The target is methyltransferase-like protein 23 from Panpulmonata, or possibly one domain of it. The site of interest is a β-strand near its C-terminus, together with the neighbouring helices.

Target sequence: MSTEKVTHTRFVFQDANSEDCLEVIIPEVAEESYGLYIWPCSPVLAQYVWQRRAYVKSKNVLEVGAGTALPGIVAAKCGATITLSDHIASPHCLDRCHQSAEVNGLSDVRVVGVTWGRVSQVLCDLKPLDLILASDCFYDTKDFEDVLMTMAFLLENNPNAEVWVSYQDRR

The starting design is a 71-residue minibinder: EILEIVIRRDENGLLEMKIGEYDVKQVILDSGEQLVEITEGDDSTLYTEEELRNSDSPVYQFIELHFFNLN

A model of the two together, with the target as the first chain:
């Protein structure tokens, strides 16, 4: 199906005992990507970011394997400076990152394509970073080690940074 | 089962992870062998890479895979 139907999905993030909440709108392509990209790790990490929003405020944050970029958009809404990234060979995912930011009124979000497992000037220039977000960005287990290598490089280059991961074992 | 994981390096460059209720730290023996200390509540145990790989626990297998790949 080459005709794209864009569905706008609303996510609401709340504290258990607070009226404080955040609403985020994510444009999704429901047809071909549905079976591959509806996974619970993205909302789980996004909720974690929301719960830690006091820490996230004013931080320099990178999301790797952003896809629809839900955790990164939440981080930006919480006051972070966000860079969204996905594989350079996945232009649809990079386009989704731009679209998600635009729908949520975020005009200064940087979106970059990277090659997992390779040190590139793009990765070297992502300084300073305080936080790296990765929500189950492993569509193909063959890329798993390369993504981890990229995270290790980023941590070495940003020694005070943390990585926050949501992970679902797919075996 | 979805794991929430925090990974960082300490001031000496050694890896630390928090995986749910587990605290995970790198330990290097005098021989140069790397071990992993896993703390759950009050209980801490040292594990070899082989012991982690052979565990039935998805959490311990995740630690083995990521801890040694991040070095």
């Amino acid at each position: 199906m080459s005709t794209e139907k864009v569905t706008h999905t609303r996510f609401v993030f709340q504290d258990a005992n607070s009226e404080d909440c955040l609403e985020v709108i994510i444009p999704e392509v429901a047809e071909e990507s549905y079976g591959l990209y509806i996974w619970p790790c993205s909302p789980v990490l996004a909720q974690y970011v929301w719960q830690r929003r006091a820490y996230v405020k004013s931080k320099n944050v990178l999301e790797v394997g952003a896809g629809t970029a839900l955790p990164g958009i939440v981080a930006a809404k919480c006051g972070a400076t966000i860079t969204l990234s996905d594989h350079i060979a996945s232009p649809h995912c990079l386009d989704r990152c731009h679209q998600s930011a635009e729908v949520n009124g975020l005009s200064d979000v940087r979106v970059v394509g990277v090659t997992w497992g390779r040190v590139s000037q793009v990765l070297c220039d992502l300084k300073p970073l305080d936080l790296i977000l990765a929500s189950d960005c492993f569509y193909d287990t063959k890329d798993f080690e390369d993504v981890l290598m990229t995270m290790a490089f980023l941590l070495e280059n940003n020694p005070n940074a943390e990585v926050w991961v949501s992970y679902q074992d797919r075996r | 089962e979805i794991l929430e994981i925090v990974i960082r390096r300490d001031e000496n460059g050694l890896l630390e992870m928090k995986i749910g209720e587990y605290d995970v730290k790198q330990v290097i023996l005098d021989s140069g062998e790397q071990l992993v200390e896993i703390t759950e509540g009050d209980d801490s145990t040292l594990y070899t890479e082989e012991e982690l790989r052979n565990s039935d626990s998805p959490v311990y297998q995740f630690i083995e895979l990521h801890f040694f790949n991040l070095n």

The binder's first strand pairs with the target's strand, with backbone hydrogen bonds from binder L3, I5 and I7 to target Y167, V165 and V163. Its second helix rests against target F144, L148 and Y167. Nothing here was measured: all structures and outcomes are computed predictions. Each variant is made from the best design so far, called the template.

## H66→F

Assume H66→F is introduced. Is binding predicted to drop? No, it is predicted to rise sharply. In the binder's second helix, histidine touches target L148, whereas phenylalanine reaches L155. Binder I5, I7 and P58 also gain contacts with target Y167, V163 and D169, respectively. A nonpolar ring probably suits this leucine-rich surface better, and the variant becomes the template.

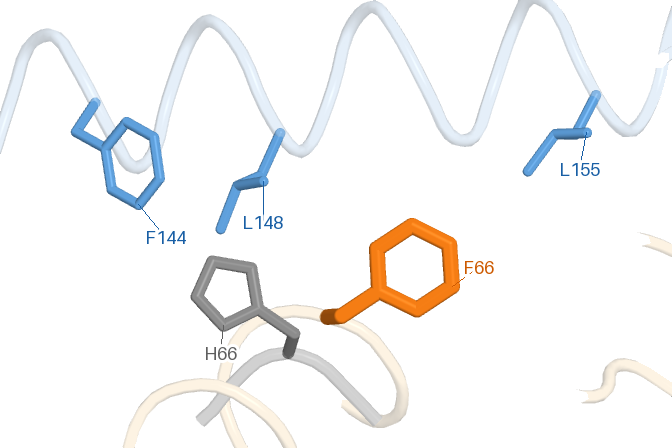
H66→F, with the old side chain gray, the new one orange, and target F144, L148 and L155 blue. Only one of the repeated predictions is pictured each time, with dashes for its possible hydrogen bonds; the text counts only contacts that most of the models share.

## E1→H

Would the E1→H variant bind better or worse than the template? Neither; the prediction is about the same. Both residues hydrogen-bond to target D169 through the backbone, which needs no particular side chain.

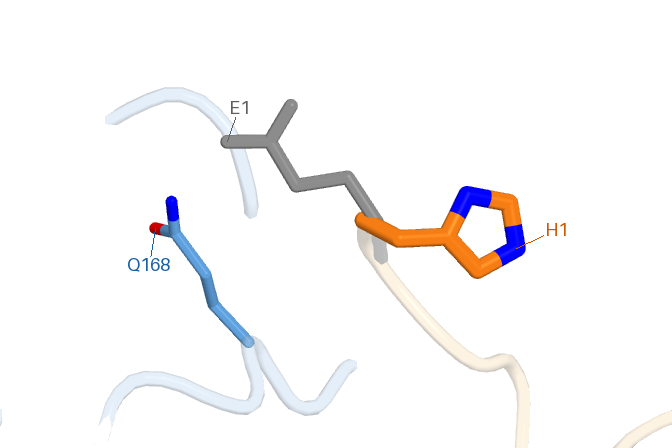
E1→H beside target Q168.

## I2→T

Does I2→T make this a weaker binder? Yes, it is predicted to be weaker. On the binder's first strand, isoleucine lies against target P40, C41, V44 and Q168, while threonine keeps only C41 and V44. The smaller, more polar side chain seems to cover this largely nonpolar patch less well.

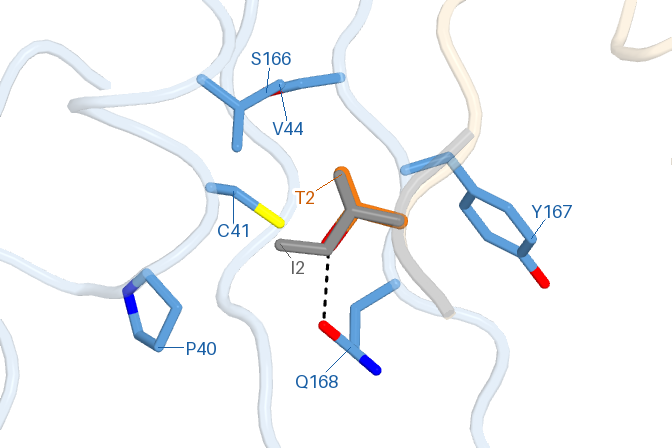
I2→T among target P40, C41, V44 and Q168.

## R9→M

If the R9→M variant were made, would it lose grip on the target? Yes, its predicted grip loosens greatly. This first-strand arginine only grazes target L155, E156 and P159. Methionine settles against E156, but the binder shifts, and its P58 and L65 lose contact with target R171 and E145. The positive charge may help position the binder near acidic E156, though the contacts do not establish that.

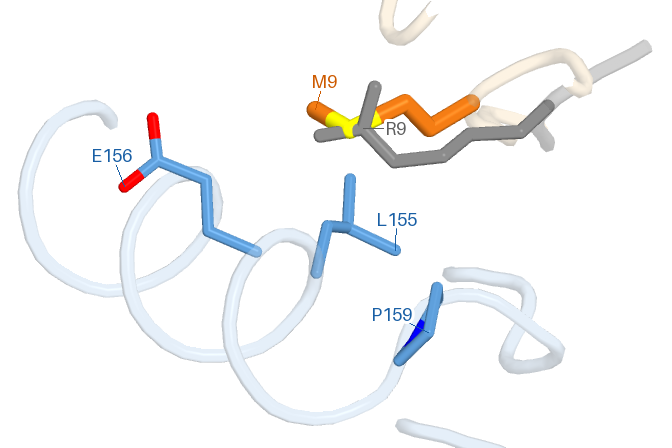
R9→M near target L155, E156 and P159.

## L3→A

How does L3→A affect the favourability of binding? It is predicted to fall steeply. The backbone hydrogen bond to target Y167 survives, although binder L65 loses touch with target E145. The contacts hardly explain so large a loss; perhaps leucine's bulk supports the strand in a way alanine cannot.

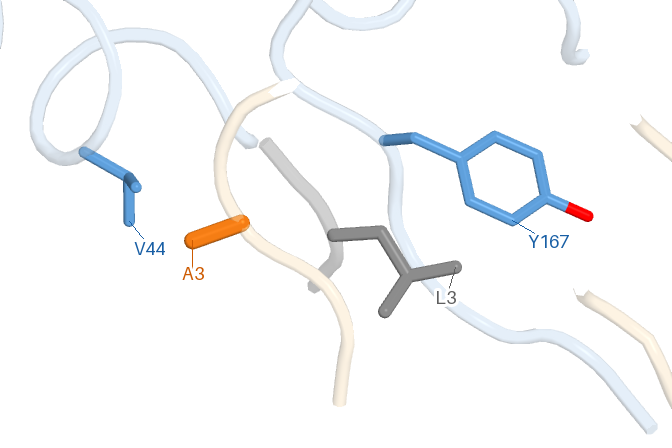
L3→A with target V44 and Y167.

## E1→N

Suppose E1→N is introduced. Is binding predicted to drop? No, it should stay level. Asparagine keeps the backbone bond to target D169, as histidine does, and binder P58 parts from target R171 at no evident cost.

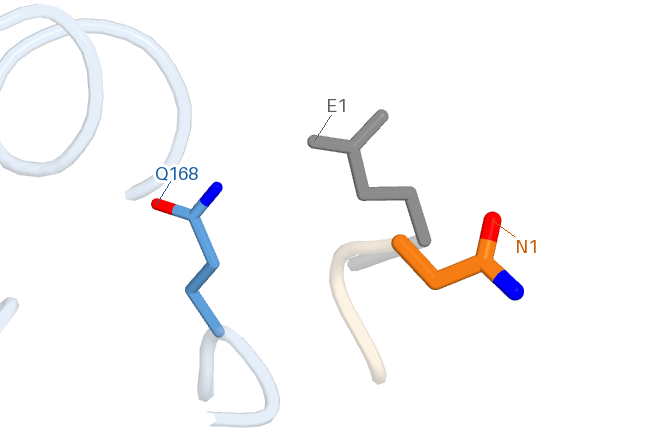
E1→N beside target Q168.

## I2→F

Would the I2→F variant bind better or worse than the template? Worse, according to the prediction. The ring touches the same target residues as isoleucine, P40, C41, V44 and Q168, while binder L65 loses target E145. Since threonine also falls short, this spot probably selects for shape as well as nonpolar character.

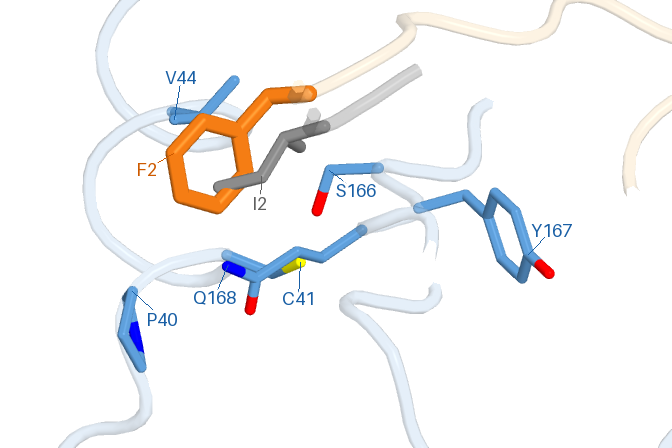
I2→F among target P40, C41, V44 and Q168.

## P58→D

Might P58→D weaken the binder? No, predicted binding is equivalent. In the second helix, proline touches target D169 and R171. Aspartate keeps the R171 contact but brings a negative charge close to D169, so attraction and repulsion may cancel.

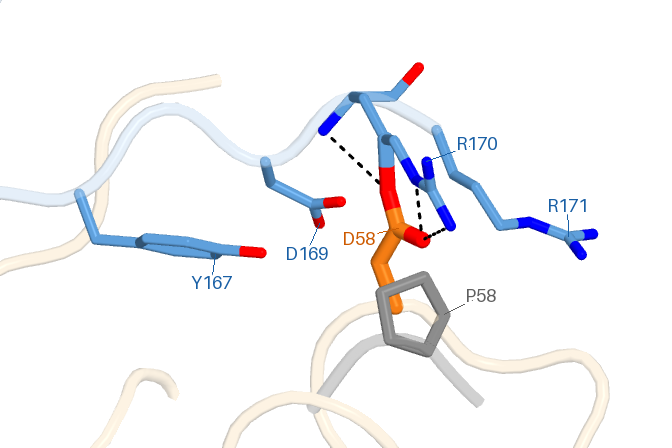
P58→D near target D169 and R171.

## R8→K

Would the binder lose grip with R8→K? No, its modelled grip stays the same. Either side chain lies against target E162 from the first strand, and both are long and positively charged, which suits an acidic neighbour.

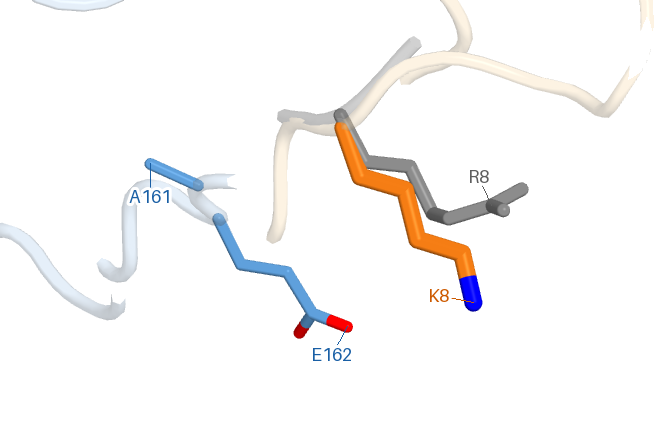
R8→K beside target A161 and E162.

## Y60→F

What does Y60→F do to the favourability of binding? It is essentially unaffected in the prediction. Neither ring makes lasting contact with the target from this second-helix position, which likely makes the hydroxyl dispensable. Binder I7 loses its packing against target V163 without apparent penalty.

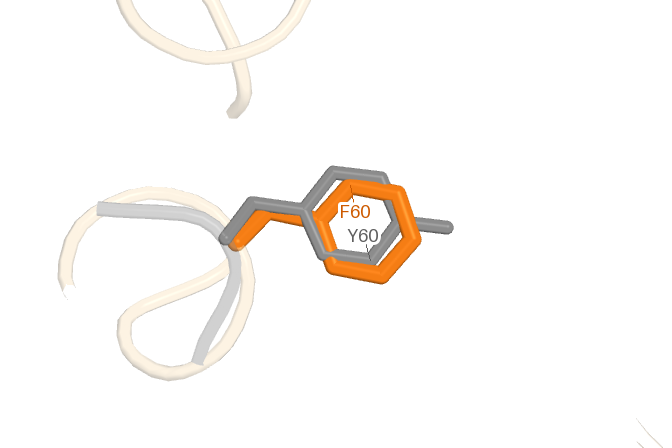
Y60→F, with no target residue close enough to draw.

## F66→K

Assume F66→K is introduced. Is binding predicted to drop? Yes, it is. Lysine gives up target L155 for F144, E145 and L148, and forms a salt bridge with E145. Meanwhile, binder I7, P58 and L65 lose their packing against target V163, D169 and E145. The new charge pair apparently cannot replace what the nonpolar ring provides.

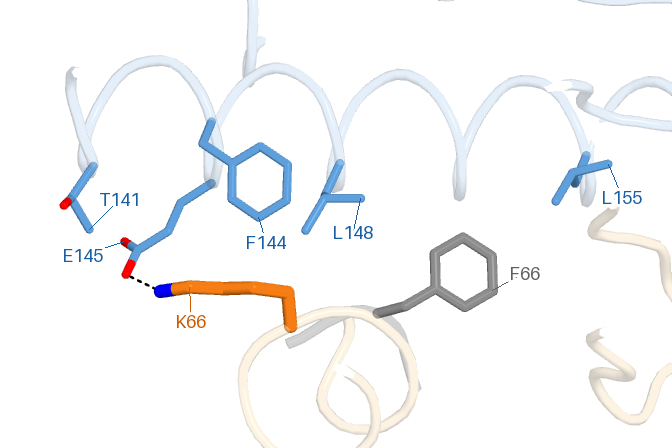
F66→K with target F144, E145, L148 and L155.

## I5→Q

Would the I5→Q variant bind better or worse than the template? It is predicted to bind far worse. Isoleucine sits mid-strand, hydrogen-bonded to the backbone of target V165 and nestled against V165 and Y167. With glutamine, the binder cannot be placed reliably, so its contacts are unknown. A polar amide is plausibly a poor fit for this nonpolar centre.

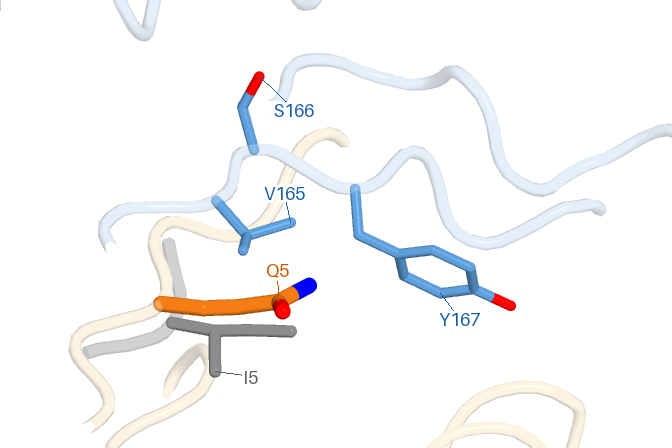
I5→Q with target V165, S166 and Y167.

## L65→I

Does L65→I make for a weaker binder? Not weaker, just equivalent in the prediction. Both isomers touch target E145 and L148 from the second helix. Binder L15 and F66 pick up target L155 and A152, but those additions bring no clear benefit.

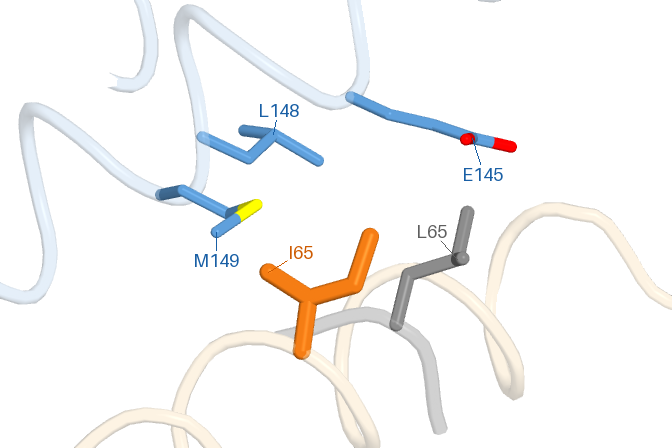
L65→I near target E145, L148 and M149.

## E4→I

If the E4→I variant were made, would it lose grip? No, its grip is predicted to tighten. Glutamate on the first strand lies against target V44 and Y48; isoleucine keeps both and adds L45 and S166. A branched, strand-favouring hydrocarbon probably suits this mostly nonpolar surface better than a charge does. The mutation joins H66→F in the template.

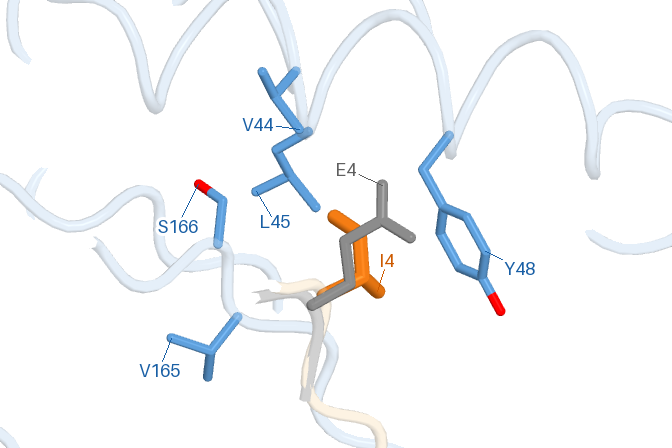
E4→I among target V44, L45, Y48 and S166.

## L70→N

How is the favourability of binding affected by L70→N? It is predicted to hold steady. Leucine, in the binder's terminal loop, contacts target L148, M149 and A152, while asparagine merely brushes M149. Binder L65 gains a contact with target L148, which may compensate.

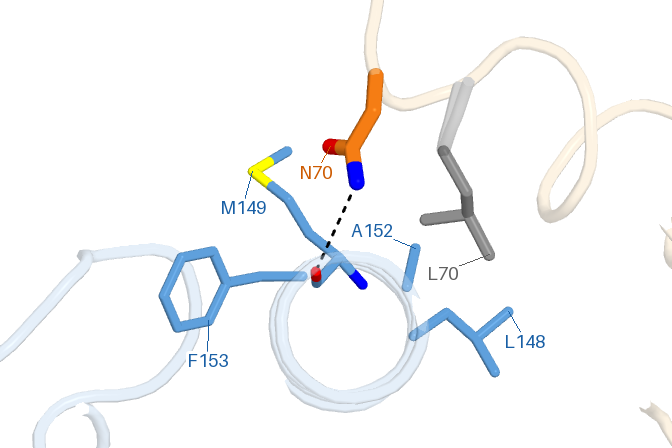
L70→N near target L148, M149 and A152.

## P58→A

Suppose P58→A is introduced. Is binding predicted to drop? No, it is expected to stay level. In this template, proline only skims target Y167 and D169, and alanine is similarly loose against D169 and R171, so there seems little to lose. Binder L70 also slips off target L148.

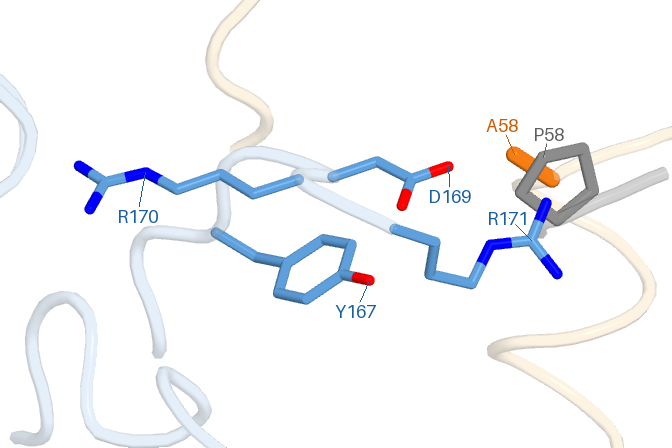
P58→A near target Y167, D169 and R171.

## I7→W

Would the I7→W variant bind better or worse than the template? The prediction is worse. Tryptophan retains isoleucine's backbone bond and packing with target V163, and extends to M151, A152 and L155. The extra contacts do not explain the loss, though the large ring may crowd the space between the target's strand and helix.

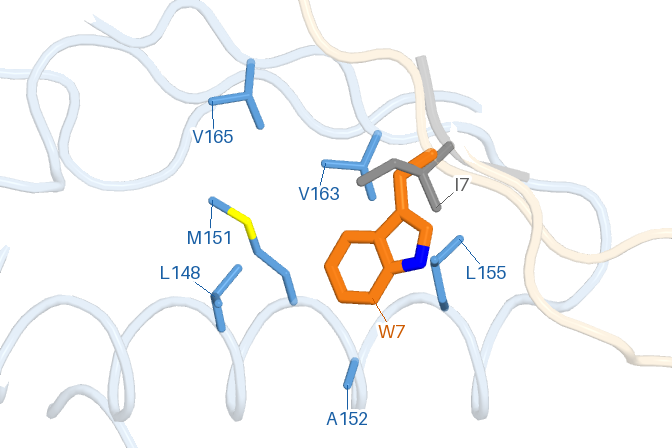
I7→W among target M151, A152, L155 and V163.

## L70→M

Might L70→M weaken binding? No, it is predicted to be equivalent. Methionine keeps target A152 but lets go of L148 and M149. As with asparagine, reduced contact from this loop appears to matter little.

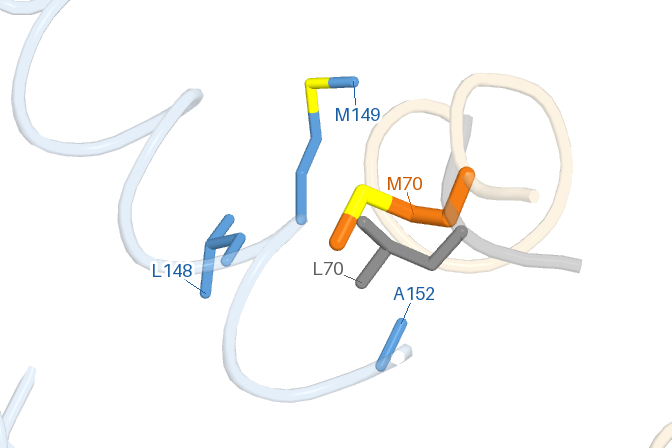
L70→M near target L148, M149 and A152.

## What this target wants

The best design carries H66→F + E4→I and is predicted to bind far better than the start, with a confidently modelled interface.

Its sequence is: EILIIVIRRDENGLLEMKIGEYDVKQVILDSGEQLVEITEGDDSTLYTEEELRNSDSPVYQFIELFFFNLN

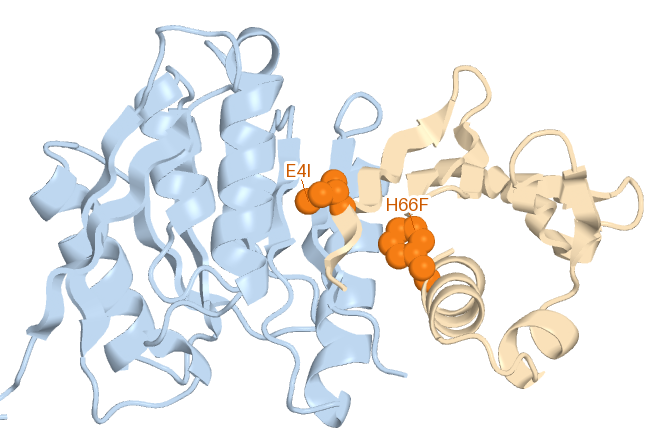
The whole complex, with the target pale blue, the binder pale orange, and the side chains of H66→F + E4→I as orange spheres.

The predictions favour a binder strand that pairs with the target's backbone from V163 to D169 and carries medium-sized nonpolar side chains. That means isoleucine at binder positions 2 and 4, facing the helix around target V44, leucine at 3, and isoleucine at 5 and 7, against target Y167 and V163. They also favour phenylalanine at binder position 66, near the target's leucine-rich helix, and keeping arginine at 9 despite its light contacts.

Binder positions 1, 8, 58, 60, 65 and 70 tolerate the mutations tried. The changes to avoid, by these predictions, are polar side chains at 2 or 5, charged ones at 4 or 66, bulky rings at 2 or 7, alanine at 3 and methionine at 9. A side chain that fits its patch appears to count for more than one that touches additional residues.